# Mutating a minibinder against a methyltransferase DNA-binding domain

The target was a bacterial methylated-DNA-[protein]-cysteine S-methyltransferase DNA binding domain-containing protein.

Target sequence: MRARGSTSSGTNSRWHRVYAAVRRIPRGRVATYGQVAELAGLAGMARQVGYALHALPEGSTVPWHRVVNARGFISMRRSAGGCDVEQRLRLEREGVTFNDAGRLSLEQFCWRPDGDHS

Starting binder: QELLEAEGGGGFFLSPEVIEALKRLSEVIDDEEEFNRVLDEADRLTSEEQVRRFVRRVERIIRRYERRRAARAQ

Predicted structure:
């Protein structure tokens, strides 16, 4: 595989970099919007990550459920939203736990890609 | 870096029209500063009227990039 770029010519947008970063989050781990932004070359632009994830089509294979806010809450969750129920269920199937307030422990579950290779 | 993380996926108006317009813009725009300015405008939207004007403005920006691409192909 040495034909760099020429075989993958459709995916060079900044939001495709966001999706590529999200795909790197391992099963059972989470990343914050800010962490994803840094990995995508968009440091300081956590809002772009939010917009990009909201733009995913239904049924996308991008593991958007693994992205949470910096307080450890599911950020797409509203008190009555179905999307937040699905996100929580997917994370729980992967072994992530939430406390009584609906917060997960970033200390326990946050993905540390540089910590694995330093 | 964490003070404003509560804004990373919520805390602003997320109209489907805005999301779709930004998705289309993200596919054609190659100027990061201009794109960031457009996102800054999106963050300030608070009414449907503002959304409609914003979407029309984004569509004009998209057409500008499409025309530039067509002109370079000559």
């Amino acid at each position: 595989m040495r034909a760099r770029g020429s075989t993958s010519s459709g995916t060079n947008s900044r939001w495709h970099r966001v999706y590529a970063a999200v795909r790197r989050i391992p099963r059972g781990r989470v990343a914050t919007y800010g962490q994803v932004a840094e990995l995508a070359g968009l440091a300081g632009m956590a809002r772009q990550v939010g917009y990009a994830l909201h733009a995913l089509p239904e049924g996308s294979t991008v593991p958007w459920h693994r992205v949470v806010n910096a307080r450890g809450f599911i950020s797409m969750r509203r008190s009555a939203g179905g999307c937040d129920v699905e996100q929580r269920l997917r994370l729980e199937r992967e072994g992530v736990t939430f406390n009584d307030a609906g917060r997960l422990s970033l200390e326990q579950f946050c993905w540390r890609p540089d910590g694995d290779h330093s | 870096q964490e003070l404003l993380e509560a804004e990373g996926g919520g805390g602003f108006f997320l109209s489907p029209e805005v999301i779709e317009a930004l998705k289309r813009l993200s596919e054609v725009i190659d100027d990061e500063e201009e794109f960031n300015r457009v996102l800054d405008e999106a963050d300030r939207l608070t009414s449907e009227e503002q959304v409609r004007r914003f979407v029309r403005r984004v569509e004009r920006i998209i057409r500008r990039y499409e025309r530039r691409r067509a002109a370079r192909a000559q």

All structures and binding effects described here were computed, and none was measured.

## D30V+E32D+F35Y+D43E

Relative to the starting binder, D30V+E32D+F35Y+D43E did essentially nothing to predicted binding. The swapped acids kept their salt bridges, Asp32 to target Arg14 and Glu43 to target Arg47. Tyr35 lost the contact Phe35 had made with target Trp15, while Asp32 added one with target Met45, so gains and losses may have cancelled. The starting binder remained the incumbent.

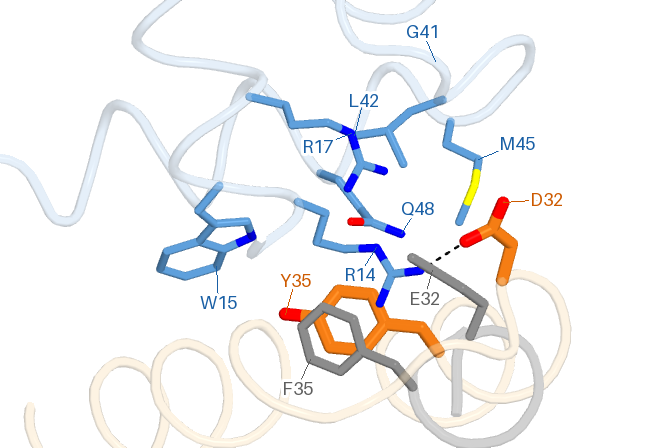
E32D and F35Y near target Arg14, Trp15 and Met45, with old side chains gray, new ones orange and target residues blue. Dashes in these pictures mark polar contacts in a single prediction; a bond that most other predictions lack is treated as absent in the text.

## L4F+F13A

L4F+F13A was predicted to be favorable for binding and became the incumbent. The binder repositioned, and Ala13 lay against target Tyr51, whereas Phe13 had made no lasting contact. Loop position 4 had no steady partner before or after. Less bulk at 13 may have let the loop approach, but neither mutation was tested alone.

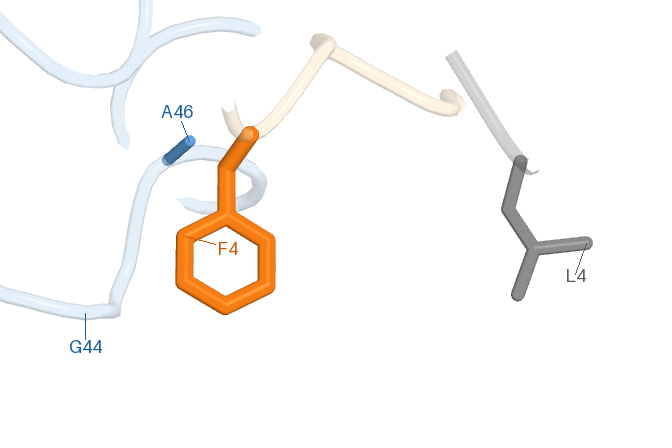
L4F near target Gly44 and Ala46, with the old binder overlaid on the new pose.

## E2H

E2H was expected to leave binding about as it was. Glu2, in the binder's opening loop, had no persistent contact, and His2 only grazed target Ser75 despite a change in pose. The mutation was not kept.

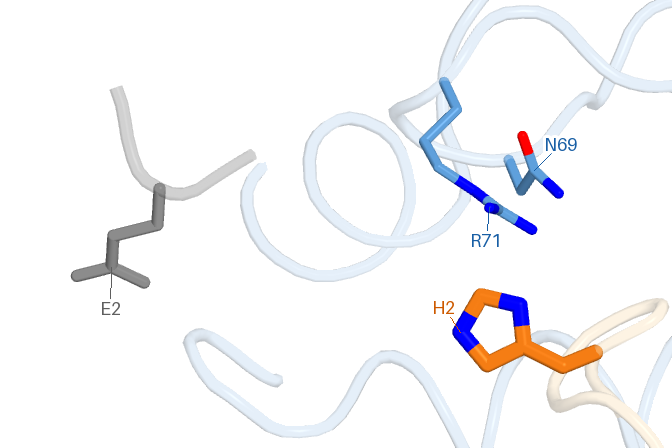
E2H near target Asn69 and Arg71, with the old binder overlaid on the new pose.

## L3F+I19L+E32N+D43E

After L3F+I19L+E32N+D43E, predicted affinity was higher, and all four mutations were carried forward. Phe3 reached target Tyr33. The longer Glu43 kept the salt bridge to target Arg47 and the hydrogen bond to target Tyr51, and also rested against that tyrosine. Asn32 replaced a salt bridge to target Arg14 with a hydrogen bond, and Leu19 retained only target His54. Added packing may have outweighed the losses, though no single mutation could be credited.

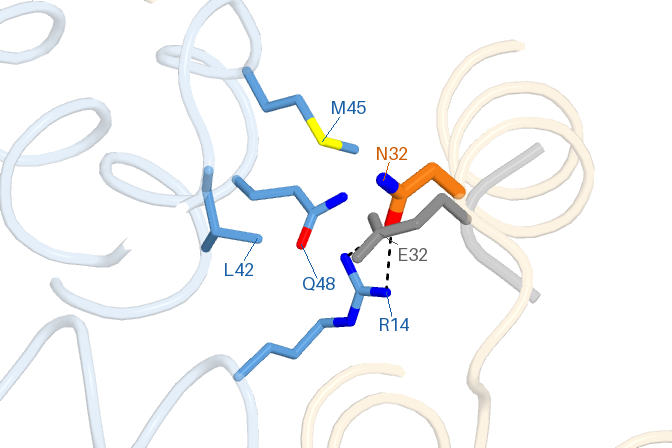
E32N beside target Arg14 and Met45.

## E7L

E7L made essentially no difference to modelled binding. Loop residue Glu7 had skimmed target Arg77, and Leu7 merely skimmed target Tyr51. Binder Phe4 and Asn36 lost contacts at no evident cost. The incumbent stood.

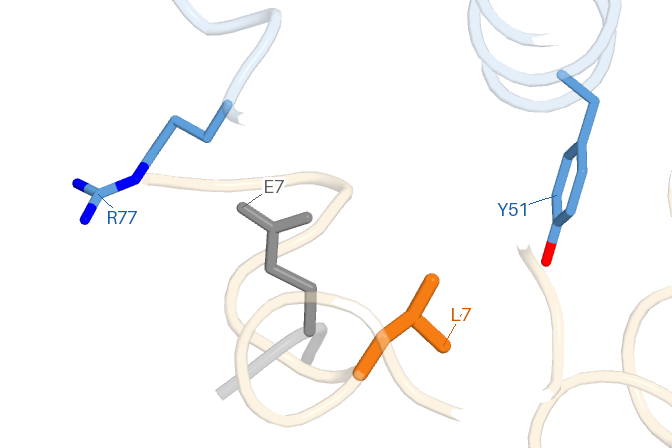
E7L with target Tyr51 and Arg77.

## L39V

L39V was computed to be strongly unfavorable and was dropped. Leu39, in the binder's second helix, had lain against target Arg47 and Tyr51. Val39 met target Gln48 and Tyr51 instead, the binder moved, and its Asn36 lost a backbone hydrogen bond to target Arg47. The shorter, branched valine probably lacked the reach this site needed.

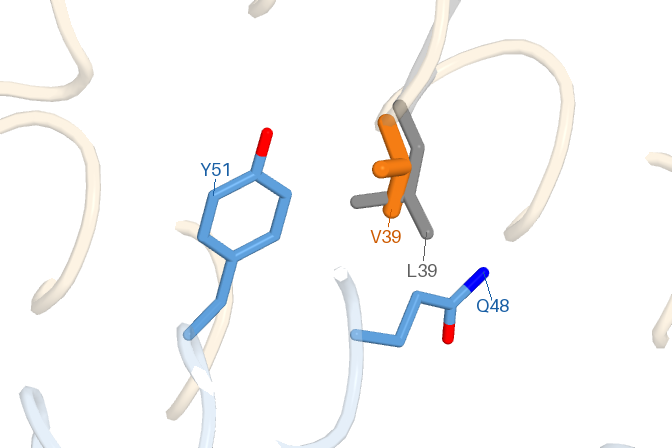
L39V near target Gln48 and Tyr51, with the old binder overlaid on the new pose.

## F3L+N32S+N36E+E43M

F3L+N32S+N36E+E43M was expected to weaken binding severely and was discarded. The variant could not be placed reliably, so its contacts were unknown. Met43 could not have replaced the salt bridge to target Arg47, but the asparagines bonded to target Arg14 and Arg47 had changed too.

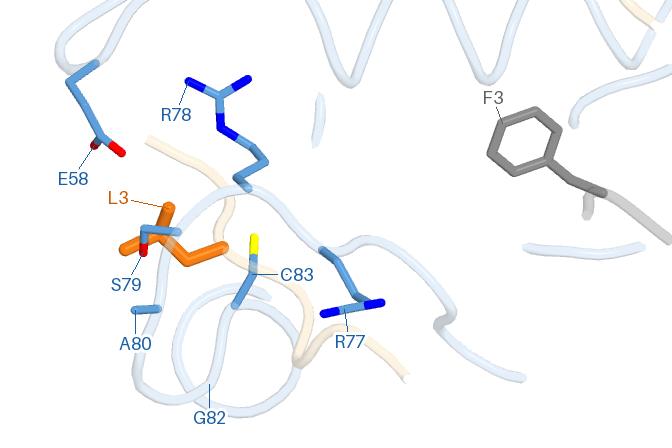
F3L near target Arg77 and Cys83, with the variant overlaid on the earlier pose.

## E2A+K23P+T46R+E49R

After E2A+K23P+T46R+E49R, computed affinity was lower, and the incumbent stayed. Ala2 gave up a salt bridge to target Arg71 for contacts with target His54 and Cys83. Pro23 still touched target Trp15, although proline may have strained the first helix. Neither new arginine engaged the target steadily. In the altered pose, binder Phe4 and Ala13 left target Tyr51.

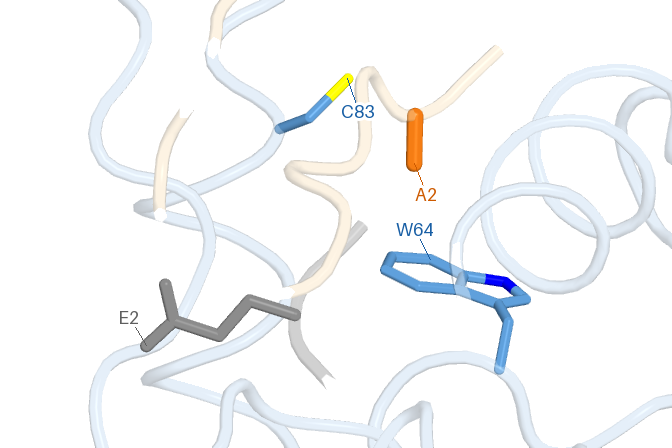
E2A near target Trp64 and Cys83, with the old binder overlaid on the new pose.

## F3I+F4M+L14F+K23D

F3I+F4M+L14F+K23D greatly reduced predicted binding and was not kept. No dependable complex emerged. Binder Phe4 and Leu14 had both covered target Tyr51 and His54, and Lys23 had leaned on target Trp15. Reshaping that loop or putting a short acid beside the tryptophan could each have contributed.

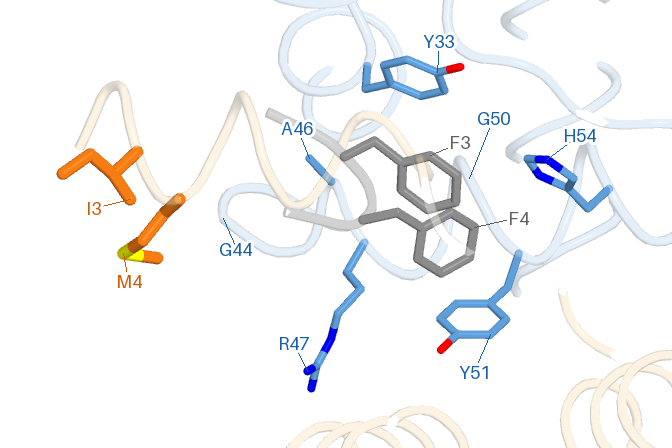
F3I and F4M near target Tyr33, Tyr51 and His54, with the variant overlaid on the earlier pose.

## F4I+S26M+L39Q+E43K

F4I+S26M+L39Q+E43K was modelled as highly unfavorable and was set aside, with its position on the target uncertain. Lys43 put a positive charge where an acid had paired with target Arg47, and Gln39 made a hydrophobic contact polar. Met26 may also have crowded target Arg14 and Trp15, where the small serine had fitted.

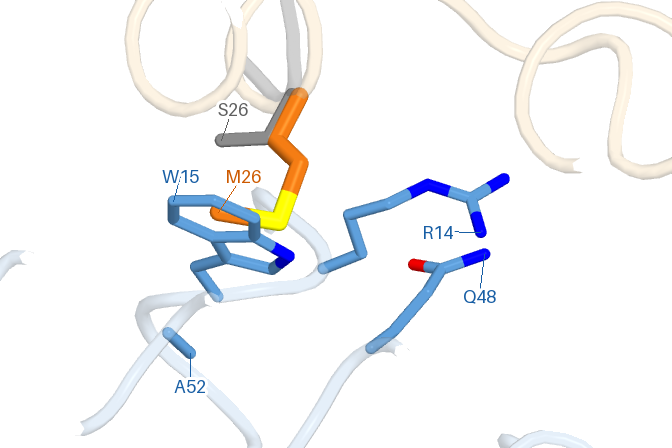
S26M near target Arg14 and Trp15, with the variant overlaid on the earlier pose.

## F4W+L14Y+N32I+E43Y

F4W+L14Y+N32I+E43Y was expected to weaken binding greatly, leaving the incumbent in place. There was no trustworthy pose to inspect. Three binder residues around target Tyr51 had grown bulkier, which suggested crowding. Ile32 also lacked a polar side chain for target Arg14, and Tyr43 a charge for target Arg47.

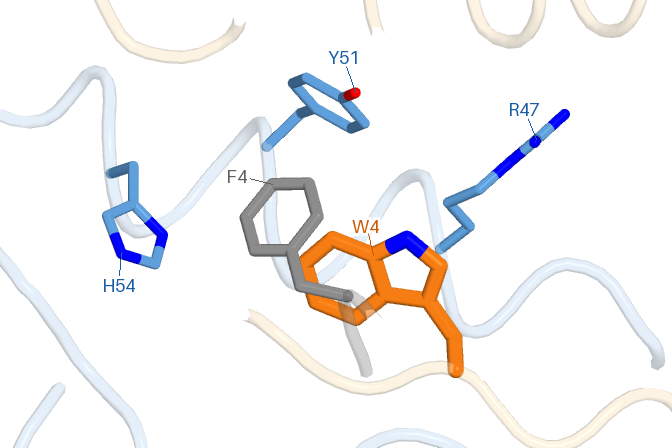
F4W near target Tyr51 and His54, with the variant overlaid on the earlier pose.

## F4K+L14Y+L19H+F35E

After F4K+L14Y+L19H+F35E, predicted affinity was far lower, and the variant was dropped. Four hydrophobic contact residues became more polar or charged, and no clear binding mode remained. Losing Phe35, which had nestled among target Arg14, Trp15 and Gln48, was one plausible cause.

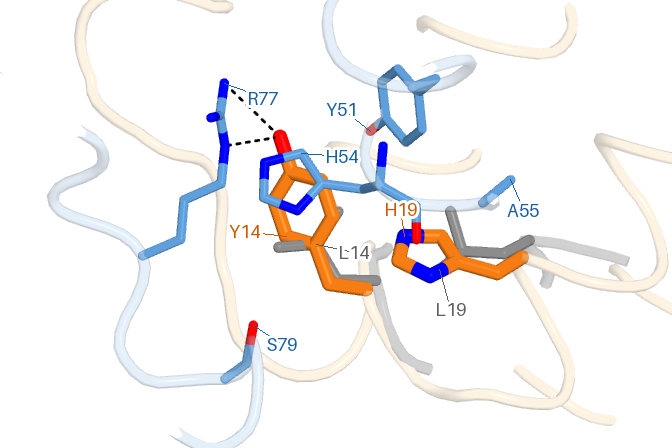
L14Y and L19H near target Tyr51, His54 and Ala55.

## N36Q

N36Q sharply reduced computed binding and was rejected. Asn36 had made a backbone hydrogen bond with target Arg47, whereas Gln36 only brushed target Met45, Arg47 and Gln48. The binder shifted, pulling its Phe4 and Ala13 off target Tyr51 and its Leu14 off target His54. One extra methylene was apparently enough to spoil a close fit.

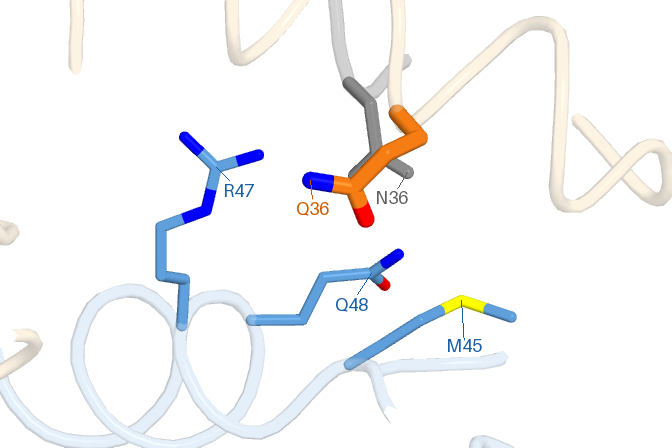
N36Q beside target Met45, Arg47 and Gln48.

## A13Y+L19I+N36D+I61L

A13Y+L19I+N36D+I61L was predicted to be very unfavorable and was not adopted. Tyr13 lost alanine's contact with target Tyr51, echoing the earlier Phe13, and binder Leu22 left target Trp15. Yet Asp36 kept the backbone bond and added a salt bridge to target Arg47, and Ile19 gained target Ala55. Leu61 had no steady partner. The contacts did not explain so large a drop.

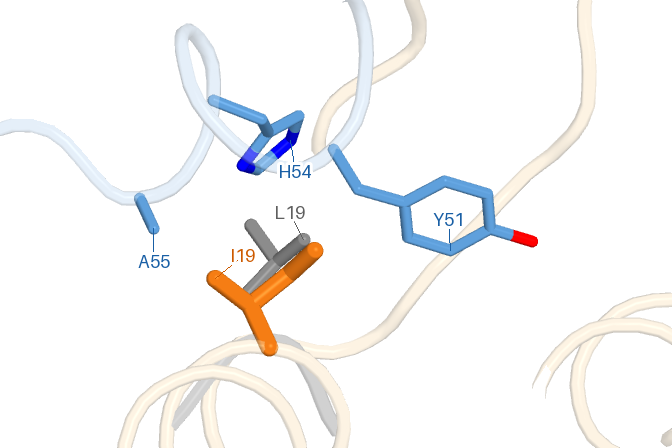
L19I beside target Tyr51, His54 and Ala55.

## K23F

K23F was expected to improve binding and became the incumbent. Lys23, in the first helix, had touched only target Trp15. Phe23 spanned target Trp15, His16 and Tyr19, and binder Glu27 gained a hydrogen bond to target His16. A flat, nonpolar ring probably suited this aromatic patch better than a flexible, charged chain.

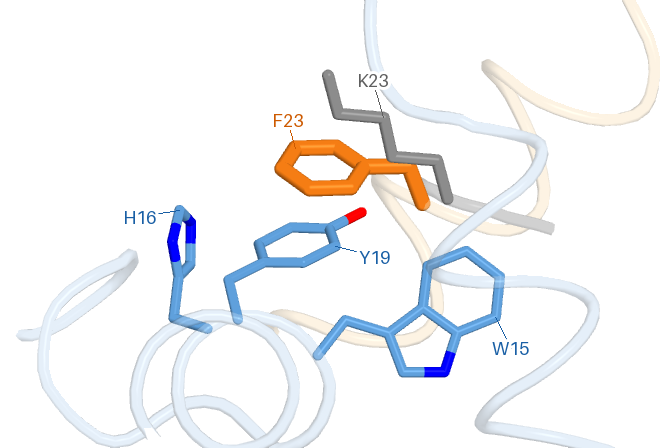
K23F with target Trp15, His16 and Tyr19.

## I29E

After I29E, modelled affinity was lower, so Ile29 stayed. This loop position kept its backbone hydrogen bond to target Arg14, but the new acid formed no salt bridge. The binder moved, and its Ala13, Leu14 and Leu19 lost target Tyr51, His54 and Ala55, respectively. New hydrogen bonds elsewhere apparently did not compensate.

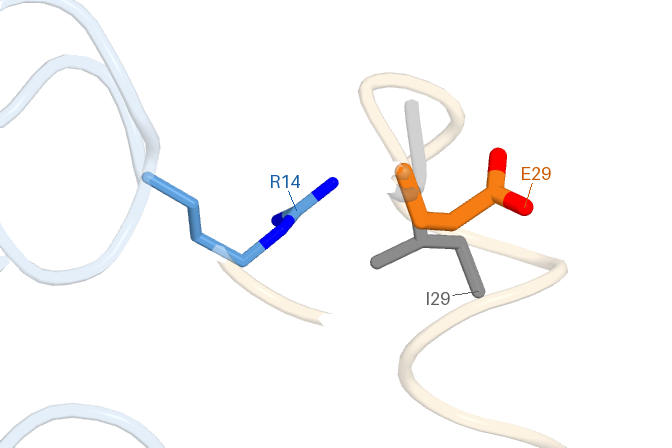
I29E beside target Arg14.

## E2L+E43R

E2L+E43R cut predicted binding drastically and was discarded. No reliable placement was found. Glu2 had no steady contact in the incumbent, whereas Glu43 held target Arg47 and Tyr51. Repulsion between binder Arg43 and target Arg47 was therefore the likelier cause, though it was not isolated.

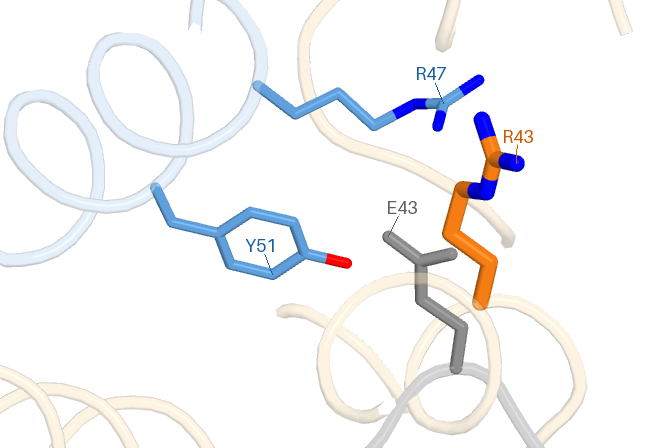
E43R near target Arg47 and Tyr51.

## F3Q+F4T+L19T+E27S

F3Q+F4T+L19T+E27S was computed to be unfavorable and was not kept. Gln3 lost the contact with target Asn69, Thr4 had no lasting partner, and Ser27 lost the hydrogen bond to target His16. Thr19 preserved its packing and added a hydrogen bond to target His54, seemingly too little to offset those losses.

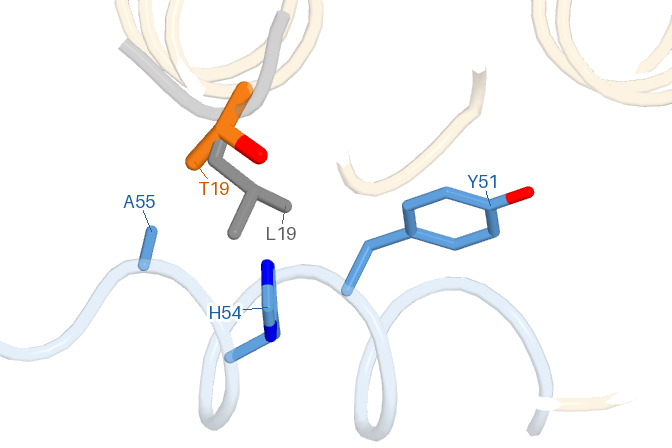
L19T beside target Tyr51, His54 and Ala55.

## The best design and what the target favored

The best design came from the K23F variant and carried L3F+L4F+F13A+I19L+K23F+E32N+D43E. Its predicted binding was far better than that of the starting binder.

Final sequence: QEFFEAEGGGGFALSPEVLEALFRLSEVIDDNEEFNRVLDEAERLTSEEQVRRFVRRVERIIRRYERRRAARAQ

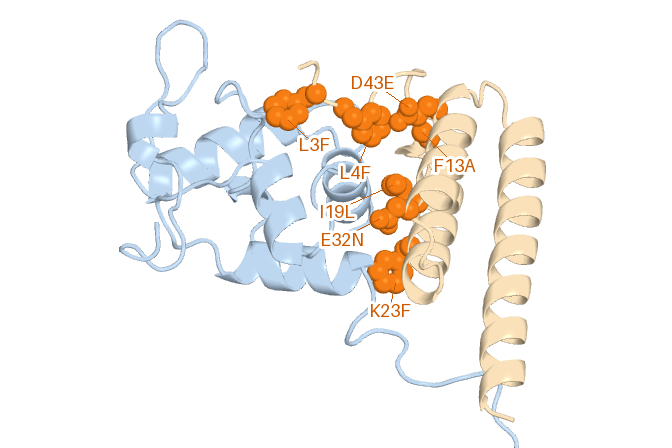
The final complex, with the target pale blue, the binder pale orange and side chains that differ from the start as orange spheres.

Around target Arg47 and Tyr51, the predictions favored a binder helix presenting Asn36, Leu39 and acids at 40 and 43. Along target Tyr51, His54 and Ala55, they favored compact nonpolar residues, here binder Ala13, Leu14 and Leu19, although these were only varied in combination. The target's Trp15, His16 and Tyr19 patch preferred phenylalanine at binder position 23, flanked by Leu22, Ser26 and Glu27. Binder Asn32, Phe35 and Ile29 held target Arg14, the last through a backbone bond.

The predictions argued most directly against shortening binder Leu39, lengthening Asn36 or placing an acid at 29. Every variant without an acid at 43 also fared far worse, as did those with aromatic residues introduced at 13 or 14, always alongside other mutations.